# Fitting an antibody to UPF0235 protein CO073_04015

The surface our binder covers is a patch of strands, loops and the end of a helix, where charged side chains lie beside hydrophobic ones. It belongs to UPF0235 protein CO073_04015, from the Parcubacteria group. We meet every structure and outcome here as a computed prediction, with no binder made or measured.

The target sequence: MPKKIIEIKVIPRSKENKVIEEGDNKLKVKLTAPPVDNKANFALVDILAEHYQVRRGQIAIISGVKDRNKKVQIEL

The starting antibody Fv: VH: QVQLKQSDAELVKPGASVKISCKASGYKLTSFKMHWVKQKPEQGLDWIGYINIDDGDTKYNEKFKDKVTLTADKSSSTASMHLNSLTSEDSAVYFCKRRYFFVTYWGQGTTLTVSS VL: DILMTQSHKFMSTSVGDRVSITCKASQDIDDALAWYQQKPGRSPKVLIYSATYRHTGVPDRFTGSGSGTDFTLTISNVQSEDLTDYFCQQSYNASQTFGVGTKLELK

Predicted structure:
């Protein structure tokens, strides 16, 4: 199973959800969700699942769970 | 699904200006960079630059900085490339291109011919 | 800038053969490499993305390999329709660059 690691910079409390490609394996993600509890992380996983056309279970935040700079693994 | 539709071929005189457009259809969720590429016959591909459709952010290859201006209309998801002071060296096929997933999609190309 | 070098502008082969086209990056680009096929008068068509993944609908005879700086597109059992241009492209950063291309010709 191929696995890709994507570097994500999260911008919470944005006016809209947006995925901004910075390079093949680098994204900036704007989230409307507040950065409280795990709401931003759940929203991030939902948005990445739609962006990459994969299921939520194929996405795991592997570092930076409480940080705006995250590494996310996507199982393809 | 992602589609990129470019404007028709252009035949123009030296010294004129031209606008080549590229209309994207696809996800509203994704802010994306529209890249532009030049291809002359029997030569490689030259990256011209990009424009972010959502916020208008641009970056230019230094080689094209004084030749090209990139613009975008967010409401129509259309990027445009303006070439000024045309010479025969500008005759080429120009492509817009965009990444979706891990794959890059290309417009069909717009042939620009600069001739007396 | 990240330079992409394809050392052979032309390569000769025969139908049924196996051929390998190479691309070298001037710095480590991880797997951020795509291979394209381009027929005369057409826009480029993606064959391989992320260095090794075949795009939907691309025949299995096309295989991508490599990571870092050295990348290879291998075509097994070359068909007559494969006798055209191939080039690589890095997308490690926003300033994209291309190999000059390799034209595959009949021996």
């Amino acid at each position: 199973m191929p696995k890709k690691i994507i570097e994500i910079k999260v911008i919470p409390r944005s006016k809209e959800n947006k995925v901004i490609e910075e390079g093949d394996n680098k994204l900036k993600v704007k989230l409307t969700a507040p950065p409280v509890d795990n709401k931003a992380n759940f929203a991030l996983v939902d948005i990445l699942a739609e962006h990459y056309q994969v299921r939520r279970g194929q996405i795991a935040i592997i570092s930076g769970v409480k940080d705006r700079n995250k590494k996310v693994q996507i199982e393809l | 699904q992602v589609q990129l539709k470019q404007s028709d071929a252009e035949l123009v005189k030296p010294g004129a200006s031209v606008k080549i457009s590229c209309k994207a259809s696809g996800y509203k969720l994704t802010s994306f960079k529209m890249h532009w590429v030049k291809q002359k016959p029997e030569q490689g591909l030259d990256w011209i630059g990009y424009i972010n459709i959502d916020d208008g952010d641009t970056k230019y290859n230094e080689k094209f900085k004084d030749k090209v201006t990139l613009t975008a209309d967010k409401s129509s998801s259309t990027a445009s490339m303006h070439l000024n002071s045309l010479t025969s060296e500008d005759s080429a096929v120009y492509f817009c291109k965009r990444r979706y997933f891990f794959v890059t999609y290309w417009g069909q190309g717009t042939t620009l011919t600069v001739s007396s | 800038d990240i330079l992409m070098t394809q050392s052979h502008k032309f390569m000769s082969t025969s139908v049924g053969d196996r051929v390998s086209i190479t691309c070298k990056a001037s710095q480590d680009i991880d797997d951020a490499l795509a291979w394209y096929q381009q027929k005369p008068g057409r826009s480029p068509k993606v064959l391989i993305y992320s260095a090794t993944y075949r795009h939907t609908g691309v025949p299995d005879r096309f295989t991508g390999s490599g990571s870092g700086t050295d990348f290879t597109l291998t075509i097994s059992n070359v068909q007559s329709e494969d006798l055209t241009d191939y080039f690589c492209q890095q997308s490690y950063n926003a300033s994209q660059t291309f190999g000059v291309g390799t034209k595959l010709e009949l021996k």

Numbering runs sequentially along each chain rather than by an antibody scheme. Binder residues are marked heavy-chain or light-chain, and all others are the target's. Each round starts from the best design so far, and only an improvement is carried forward.

## Round 1: heavy-chain L29F

Heavy-chain L29, in CDR-H1, rests against the target's N17 and E50. Does L29F reduce predicted affinity?

Yes, it reduces it, so leucine stays. The variant has no reliable pose, and we can only suppose that a rigid ring fits this contact less well.

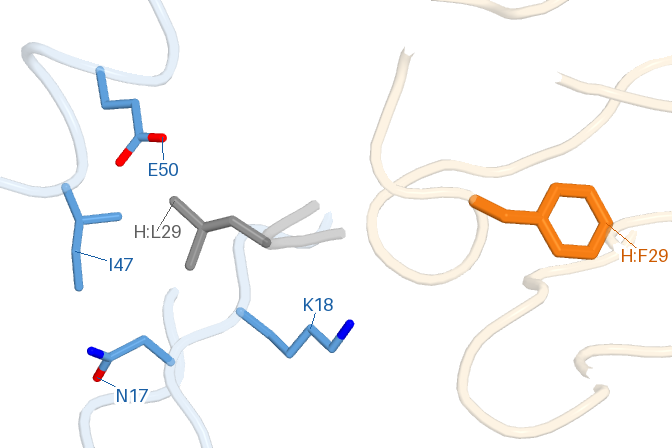
Heavy-chain L29F is laid onto the earlier pose near target N17 and E50, with the old side chain gray, the new one orange and target residues blue. Only one of the repeated predictions is pictured each time, with dashes for its possible hydrogen bonds; the text follows the consensus of the predictions, so the two can differ.

## Round 2: light-chain S91W and A94W

In CDR-L3, light-chain S91 hydrogen-bonds to D24, including backbone to backbone, while light-chain A94 grazes E22. What's the likely effect of making both tryptophan?

Likely a loss in binding, and the pair is dropped. The binder's placement becomes uncertain. Two broad rings may crowd this acidic stretch, though we cannot blame either alone.

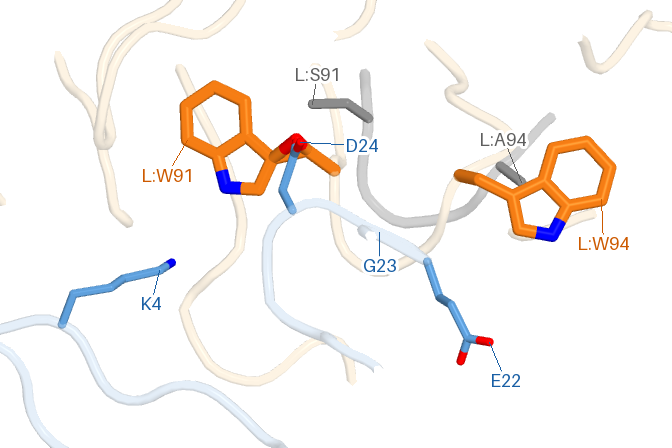
Light-chain S91W and A94W appear with target K4, E22, G23 and D24.

## Round 3: light-chain D31K

Light-chain D31, in CDR-L1, forms a salt bridge with K4 and a hydrogen bond with N25, but lies near the like-charged D24. Would you call D31K beneficial, detrimental or neutral?

Detrimental, by prediction, and no dependable pose emerges. Trading attraction to K4 for repulsion probably costs more than any relief near D24, so aspartate remains.

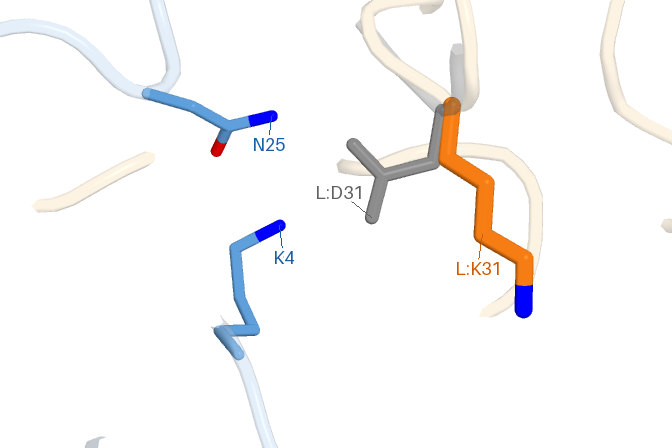
Light-chain D31K is overlaid on the earlier pose beside target K4 and N25.

## Round 4: heavy-chain S31L

Heavy-chain S31, in CDR-H1, lies against K18 and shares a backbone hydrogen bond with V19. Does S31L strengthen the hold on the target?

No, predicted binding stays roughly where it is, and serine is kept. A backbone bond needs no particular side chain, which might explain the tolerance, but the pose is too uncertain to show that it survives.

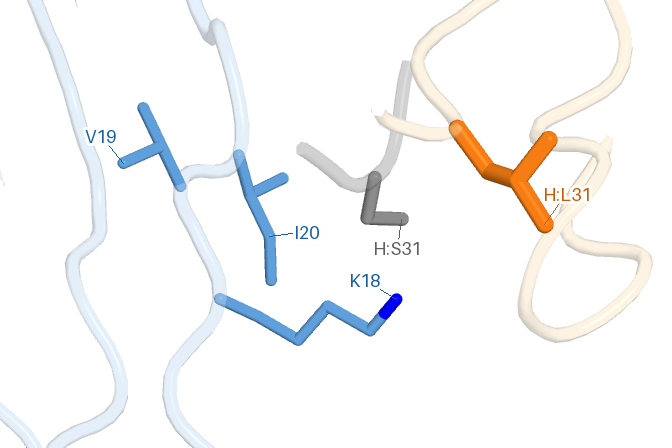
Heavy-chain S31L is overlaid on the earlier pose with target K18, V19 and I20.

## Round 5: heavy-chain N52W and light-chain N93K

Heavy-chain N52, in CDR-H2, has no lasting target contact, and light-chain N93, in CDR-L3, only brushes E22. How is binding affected when they become tryptophan and lysine respectively?

Negatively, the prediction says, and neither is kept. Lysine near glutamate sounds attractive, but without a trustworthy pose or separate swaps, the loss goes unexplained.

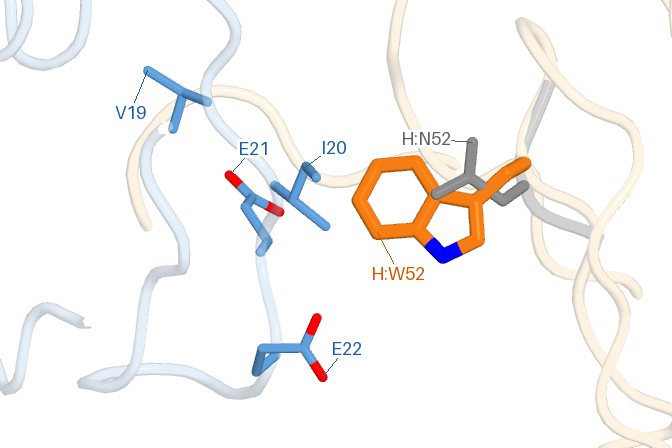
Heavy-chain N52W is laid onto the earlier pose near target V19 through E22.

## Round 6: heavy-chain L29Y

We return to heavy-chain L29 and its contact with N17 and E50. Do you think L29Y leaves the target bound more firmly than the best design so far does?

No, less firmly in the model, so leucine stays. The pose is again unresolved. Tyrosine fares poorly as phenylalanine does, suggesting that rings are awkward here while the loop sits against N17 and E50.

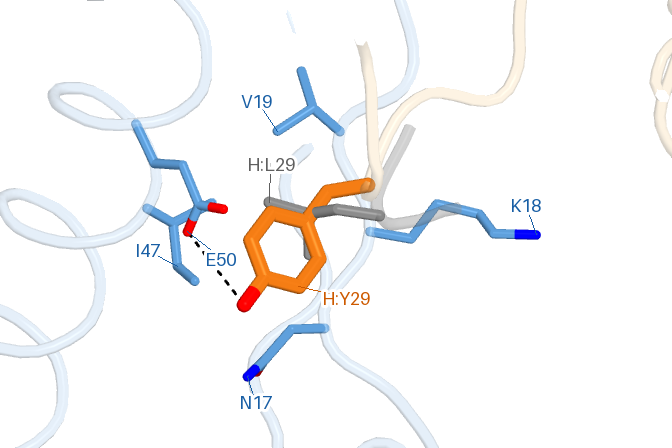
Heavy-chain L29Y appears with target N17, K18, I47 and E50.

## Round 7: light-chain L33I

Light-chain L33, in CDR-L1, makes only glancing contact with D24. Does L33I reduce affinity?

No, computed affinity is about the same, and the swap is not adopted. Isoleucine has no steady target partner, as we might expect at a marginal position. Elsewhere, heavy-chain D55 gains a salt bridge with K18, without evident net benefit.

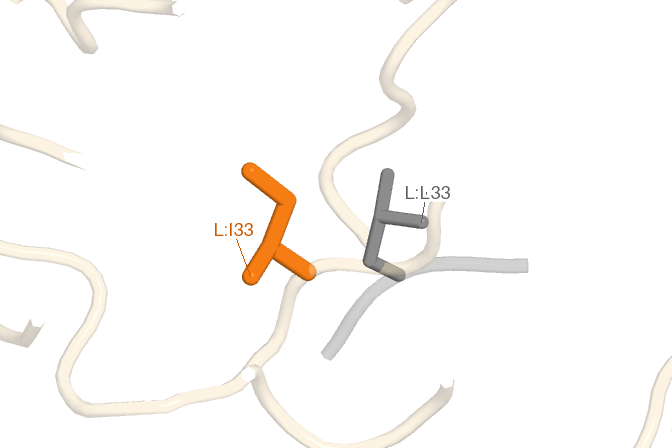
Light-chain L33I is shown with no target residue close enough to draw.

## Round 8: heavy-chain S31W and light-chain S91Y

Heavy-chain S31 meets K18 and the V19 backbone, while light-chain S91 hydrogen-bonds to D24. What should we expect from tryptophan at the first and tyrosine at the second?

Likely weaker binding, so both serines remain. No convincing arrangement is found. The rings may disturb the close approach that backbone hydrogen bonds need, though their separate effects are unknown.

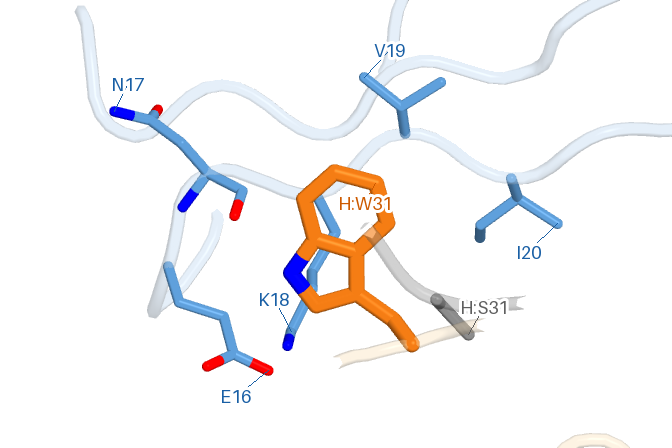
Heavy-chain S31W is overlaid on the earlier pose alongside target E16 through I20.

## Round 9: heavy-chain R99L and light-chain S50R

Heavy-chain R99, in CDR-H3, lies against E21 and D24, forms a salt bridge with D24, and hydrogen-bonds to the G23 and D24 backbone. Light-chain S50, in CDR-L2, hydrogen-bonds to K4. Is this pair of swaps beneficial, detrimental or neutral?

Detrimental in the prediction, and it is discarded. With no secure pose, we reason from chemistry: leucine cannot replace arginine's polar bonds, and a new arginine could repel K4.

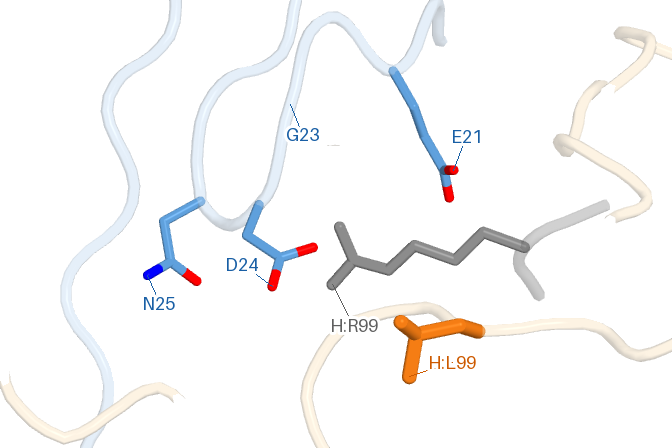
Heavy-chain R99L appears with target E21, G23, D24 and N25.

## Round 10: heavy-chain R99Q

Now heavy-chain R99, the salt-bridge partner of D24, changes alone. Does R99Q strengthen the binder's grip?

No, modelled binding gets weaker, and arginine stays. The new contacts cannot be placed reliably. Glutamine can hydrogen-bond but is shorter and uncharged, so this acidic patch probably calls for arginine's charge, reach or both.

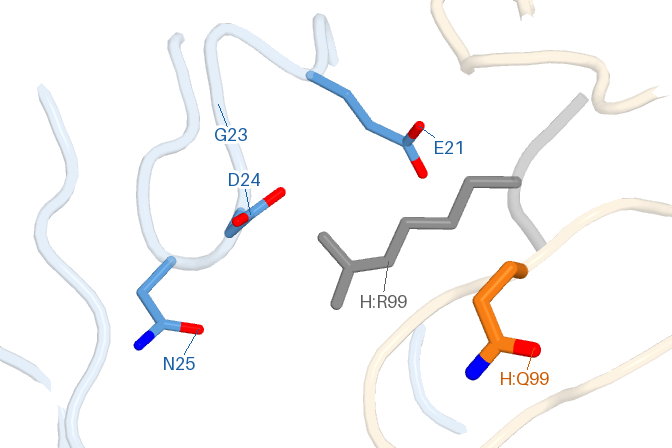
Heavy-chain R99Q is drawn with target E21, G23, D24 and N25.

## Round 11: light-chain S91R

Light-chain S91 still holds D24 through hydrogen bonds. How is binding affected by S91R?

It isn't, really, according to the prediction, so serine remains. Arginine preserves the backbone bond and adds packing and a salt bridge with D24, so a large residue can fit. However, heavy-chain F102 loses I6 and light-chain A32 loses D24, which may cancel the gain.

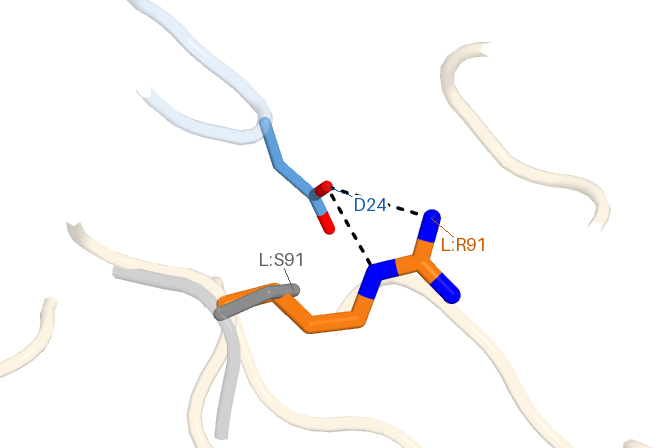
Light-chain S91R appears beside target D24.

## Round 12: heavy-chain Y27W

Heavy-chain Y27, in CDR-H1, hydrogen-bonds to Q53. Would you expect Y27W to hold the target more firmly than the best design so far?

Yes, more firmly by prediction, and we carry it forward. Tryptophan itself makes no steady target contact, while heavy-chain D55 gains a salt bridge with K18. The benefit may be indirect, but that bridge also appears without a gain in round 7, so the contacts do not fully explain it.

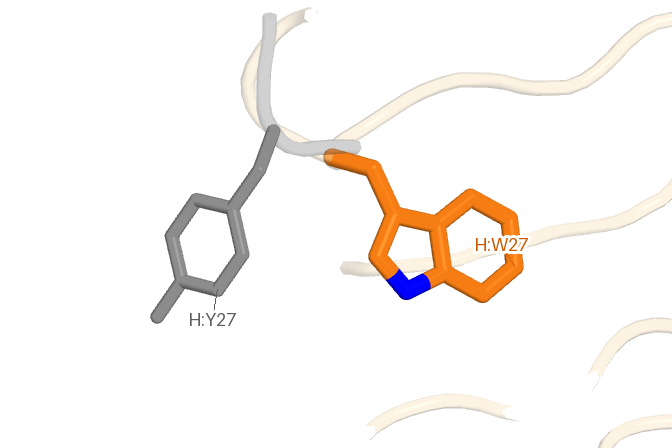
Heavy-chain Y27W is shown with the old binder laid onto the new pose and no target residue near enough to draw.

## Round 13: light-chain Y53G and N93F

In the updated design, light-chain Y53 of CDR-L2 rests on P2, and light-chain N93 skims E22 and G23. Do Y53G and N93F together reduce affinity?

Yes, predicted affinity falls, and both are left behind. The complex has no well-defined pose. Glycine removes a ring that covers proline, and phenylalanine brings a nonpolar group toward an acidic edge; either could be responsible.

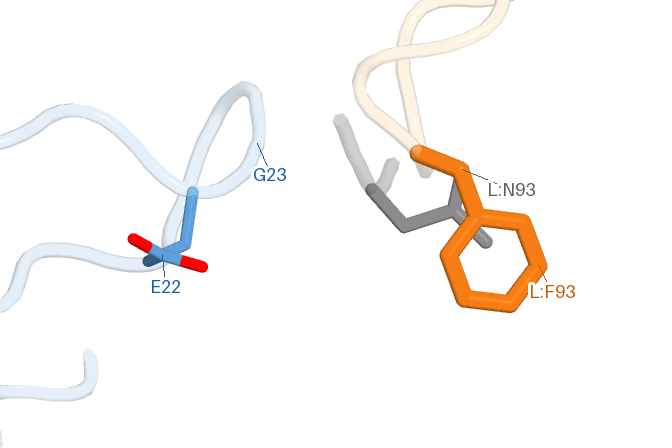
Light-chain N93F appears with target E22 and G23.

## Round 14: light-chain Y53W

Consider light-chain Y53 alone, with its ring against P2. What's the likely effect of Y53W?

Likely a loss in binding, so tyrosine stays. Tryptophan still lies against P2, and the contacts offer no clear explanation. Being aromatic is apparently not enough here.

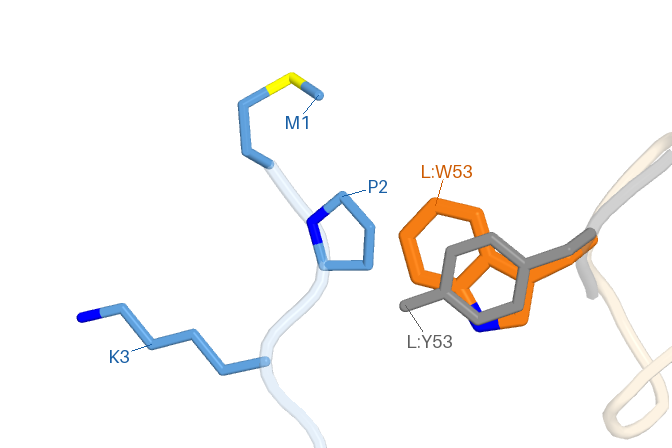
Light-chain Y53W is drawn with target M1, P2 and K3.

## Round 15: heavy-chain F101K and light-chain A94V

Heavy-chain F101, in CDR-H3, presses against Y52 and Q53, and light-chain A94 now shares a backbone hydrogen bond with E22. Which word suits these swaps together: beneficial, detrimental or neutral?

Beneficial, with a large predicted gain, and both are carried forward. Lysine keeps the packing and adds hydrogen bonds to the Y52 and Q53 backbone, while valine rests against E22 in place of the backbone bond. Light-chain Y53 gains a hydrogen bond to the K3 backbone, and light-chain Y92 loses contact with K26.

A helix end often exposes carbonyl oxygens, which plausibly suit lysine's positive tip. Still, neither swap is tried alone, so the credit belongs to the pair.

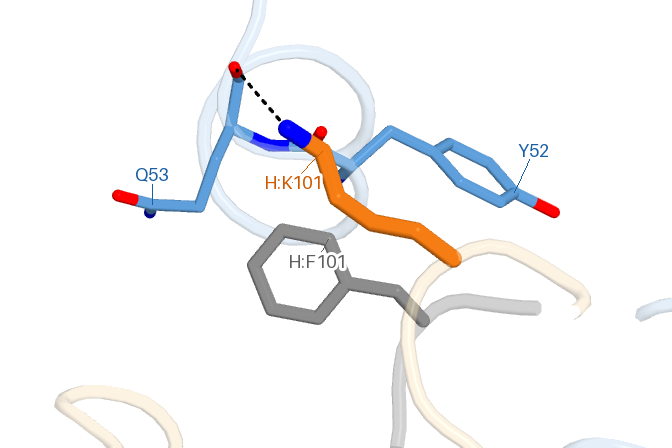
Heavy-chain F101K appears with target Y52 and Q53.

## Round 16: heavy-chain L29F and light-chain D30E

Heavy-chain L29 now only grazes H51, while light-chain D30, in CDR-L1, hydrogen-bonds to N25. Do these swaps strengthen the hold?

No, computed binding stays about level, and neither is adopted. Glutamate keeps the N25 bond but approaches the like-charged E7. Phenylalanine has no lasting target contact; perhaps it is tolerated now because this position no longer presses on N17 and E50.

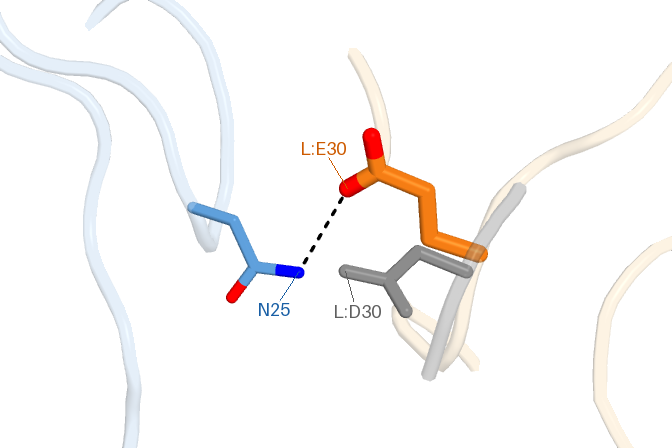
Light-chain D30E is shown beside target N25.

## Round 17: light-chain A32T

Light-chain A32, in CDR-L1, sits against D24. How does A32T affect binding?

Positively, in the prediction, and it joins the best design so far. Threonine touches both D24 and N25, and heavy-chain F102 and light-chain S91 also gain packing against D24. A modestly larger side chain seems to tighten the fit around this loop.

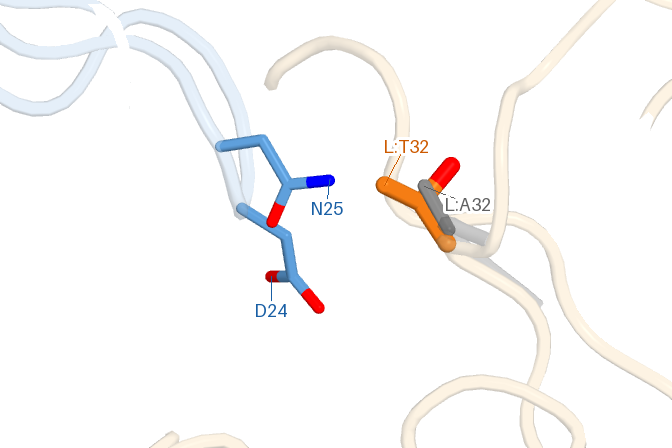
Light-chain A32T appears with target D24 and N25.

## Round 18: heavy-chain Y100F

Heavy-chain Y100, in CDR-H3, leans on Q53. What is your guess: does Y100F leave the target more firmly bound?

No, about as firmly in the model, so tyrosine is kept. Phenylalanine still meets Q53, suggesting that the hydroxyl matters little. Heavy-chain L29 gains contact with E50, while heavy-chain K101 loses its packing and hydrogen bond with Q53.

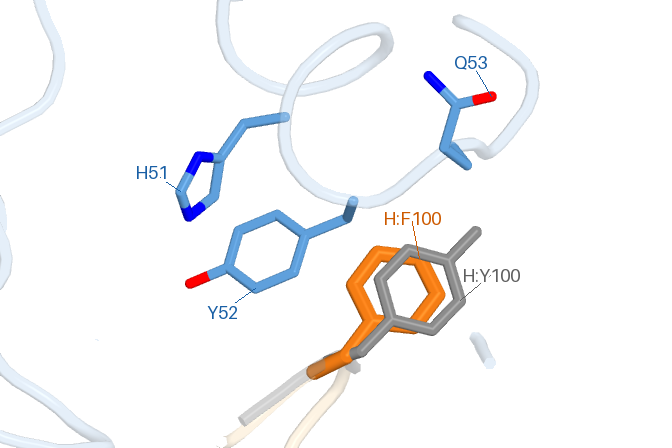
Heavy-chain Y100F is drawn with target H51, Y52 and Q53.

## What does this target want?

The overall best design carries heavy-chain Y27W and F101K with light-chain A32T and A94V. It is predicted to bind far better than the start, and its interface is modelled with confidence.

Its sequence: VH: QVQLKQSDAELVKPGASVKISCKASGWKLTSFKMHWVKQKPEQGLDWIGYINIDDGDTKYNEKFKDKVTLTADKSSSTASMHLNSLTSEDSAVYFCKRRYKFVTYWGQGTTLTVSS VL: DILMTQSHKFMSTSVGDRVSITCKASQDIDDTLAWYQQKPGRSPKVLIYSATYRHTGVPDRFTGSGSGTDFTLTISNVQSEDLTDYFCQQSYNVSQTFGVGTKLELK

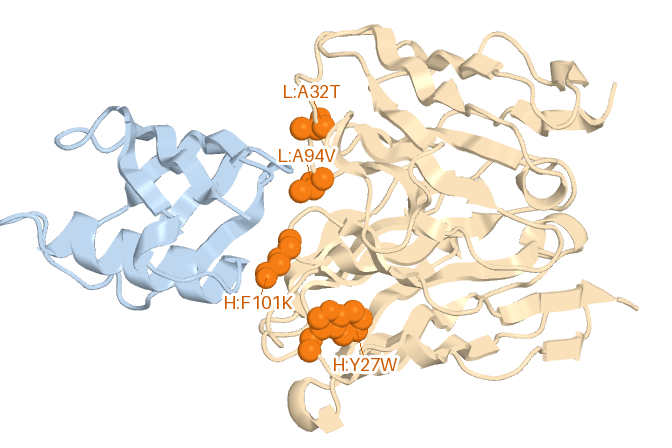
The whole final complex shows the target in pale blue and the binder in pale orange, with side chains that differ from the start as orange spheres.

The predictions favor a close, polar fit around D24 and N25. Heavy-chain R99 supplies a long, positive side chain, light-chain T32 supplies compact packing, and light-chain S91, D30 and D31 supply hydrogen bonds. The target's lysines meet acidic partners: light-chain D31 for K4, helped by light-chain S50, and heavy-chain D55 for K18.

Heavy-chain F102, never swapped, lays its ring against K4, I6, D24, Y52 and L76. Over P2, the predictions prefer tyrosine to tryptophan at light-chain 53, while either tyrosine or phenylalanine serves at heavy-chain 100. The largest predicted gain pairs heavy-chain K101, a flexible hydrogen-bond donor for the Q53 backbone, with the small, nonpolar light-chain V94 against E22.

The predictions disfavor reversing the charge of light-chain D31, removing that of heavy-chain R99, or placing a ring at heavy-chain 29 while it presses on the target. Rings replacing the backbone-bonded serines, heavy-chain S31 and light-chain S91, also look risky, although that evidence comes only from paired swaps.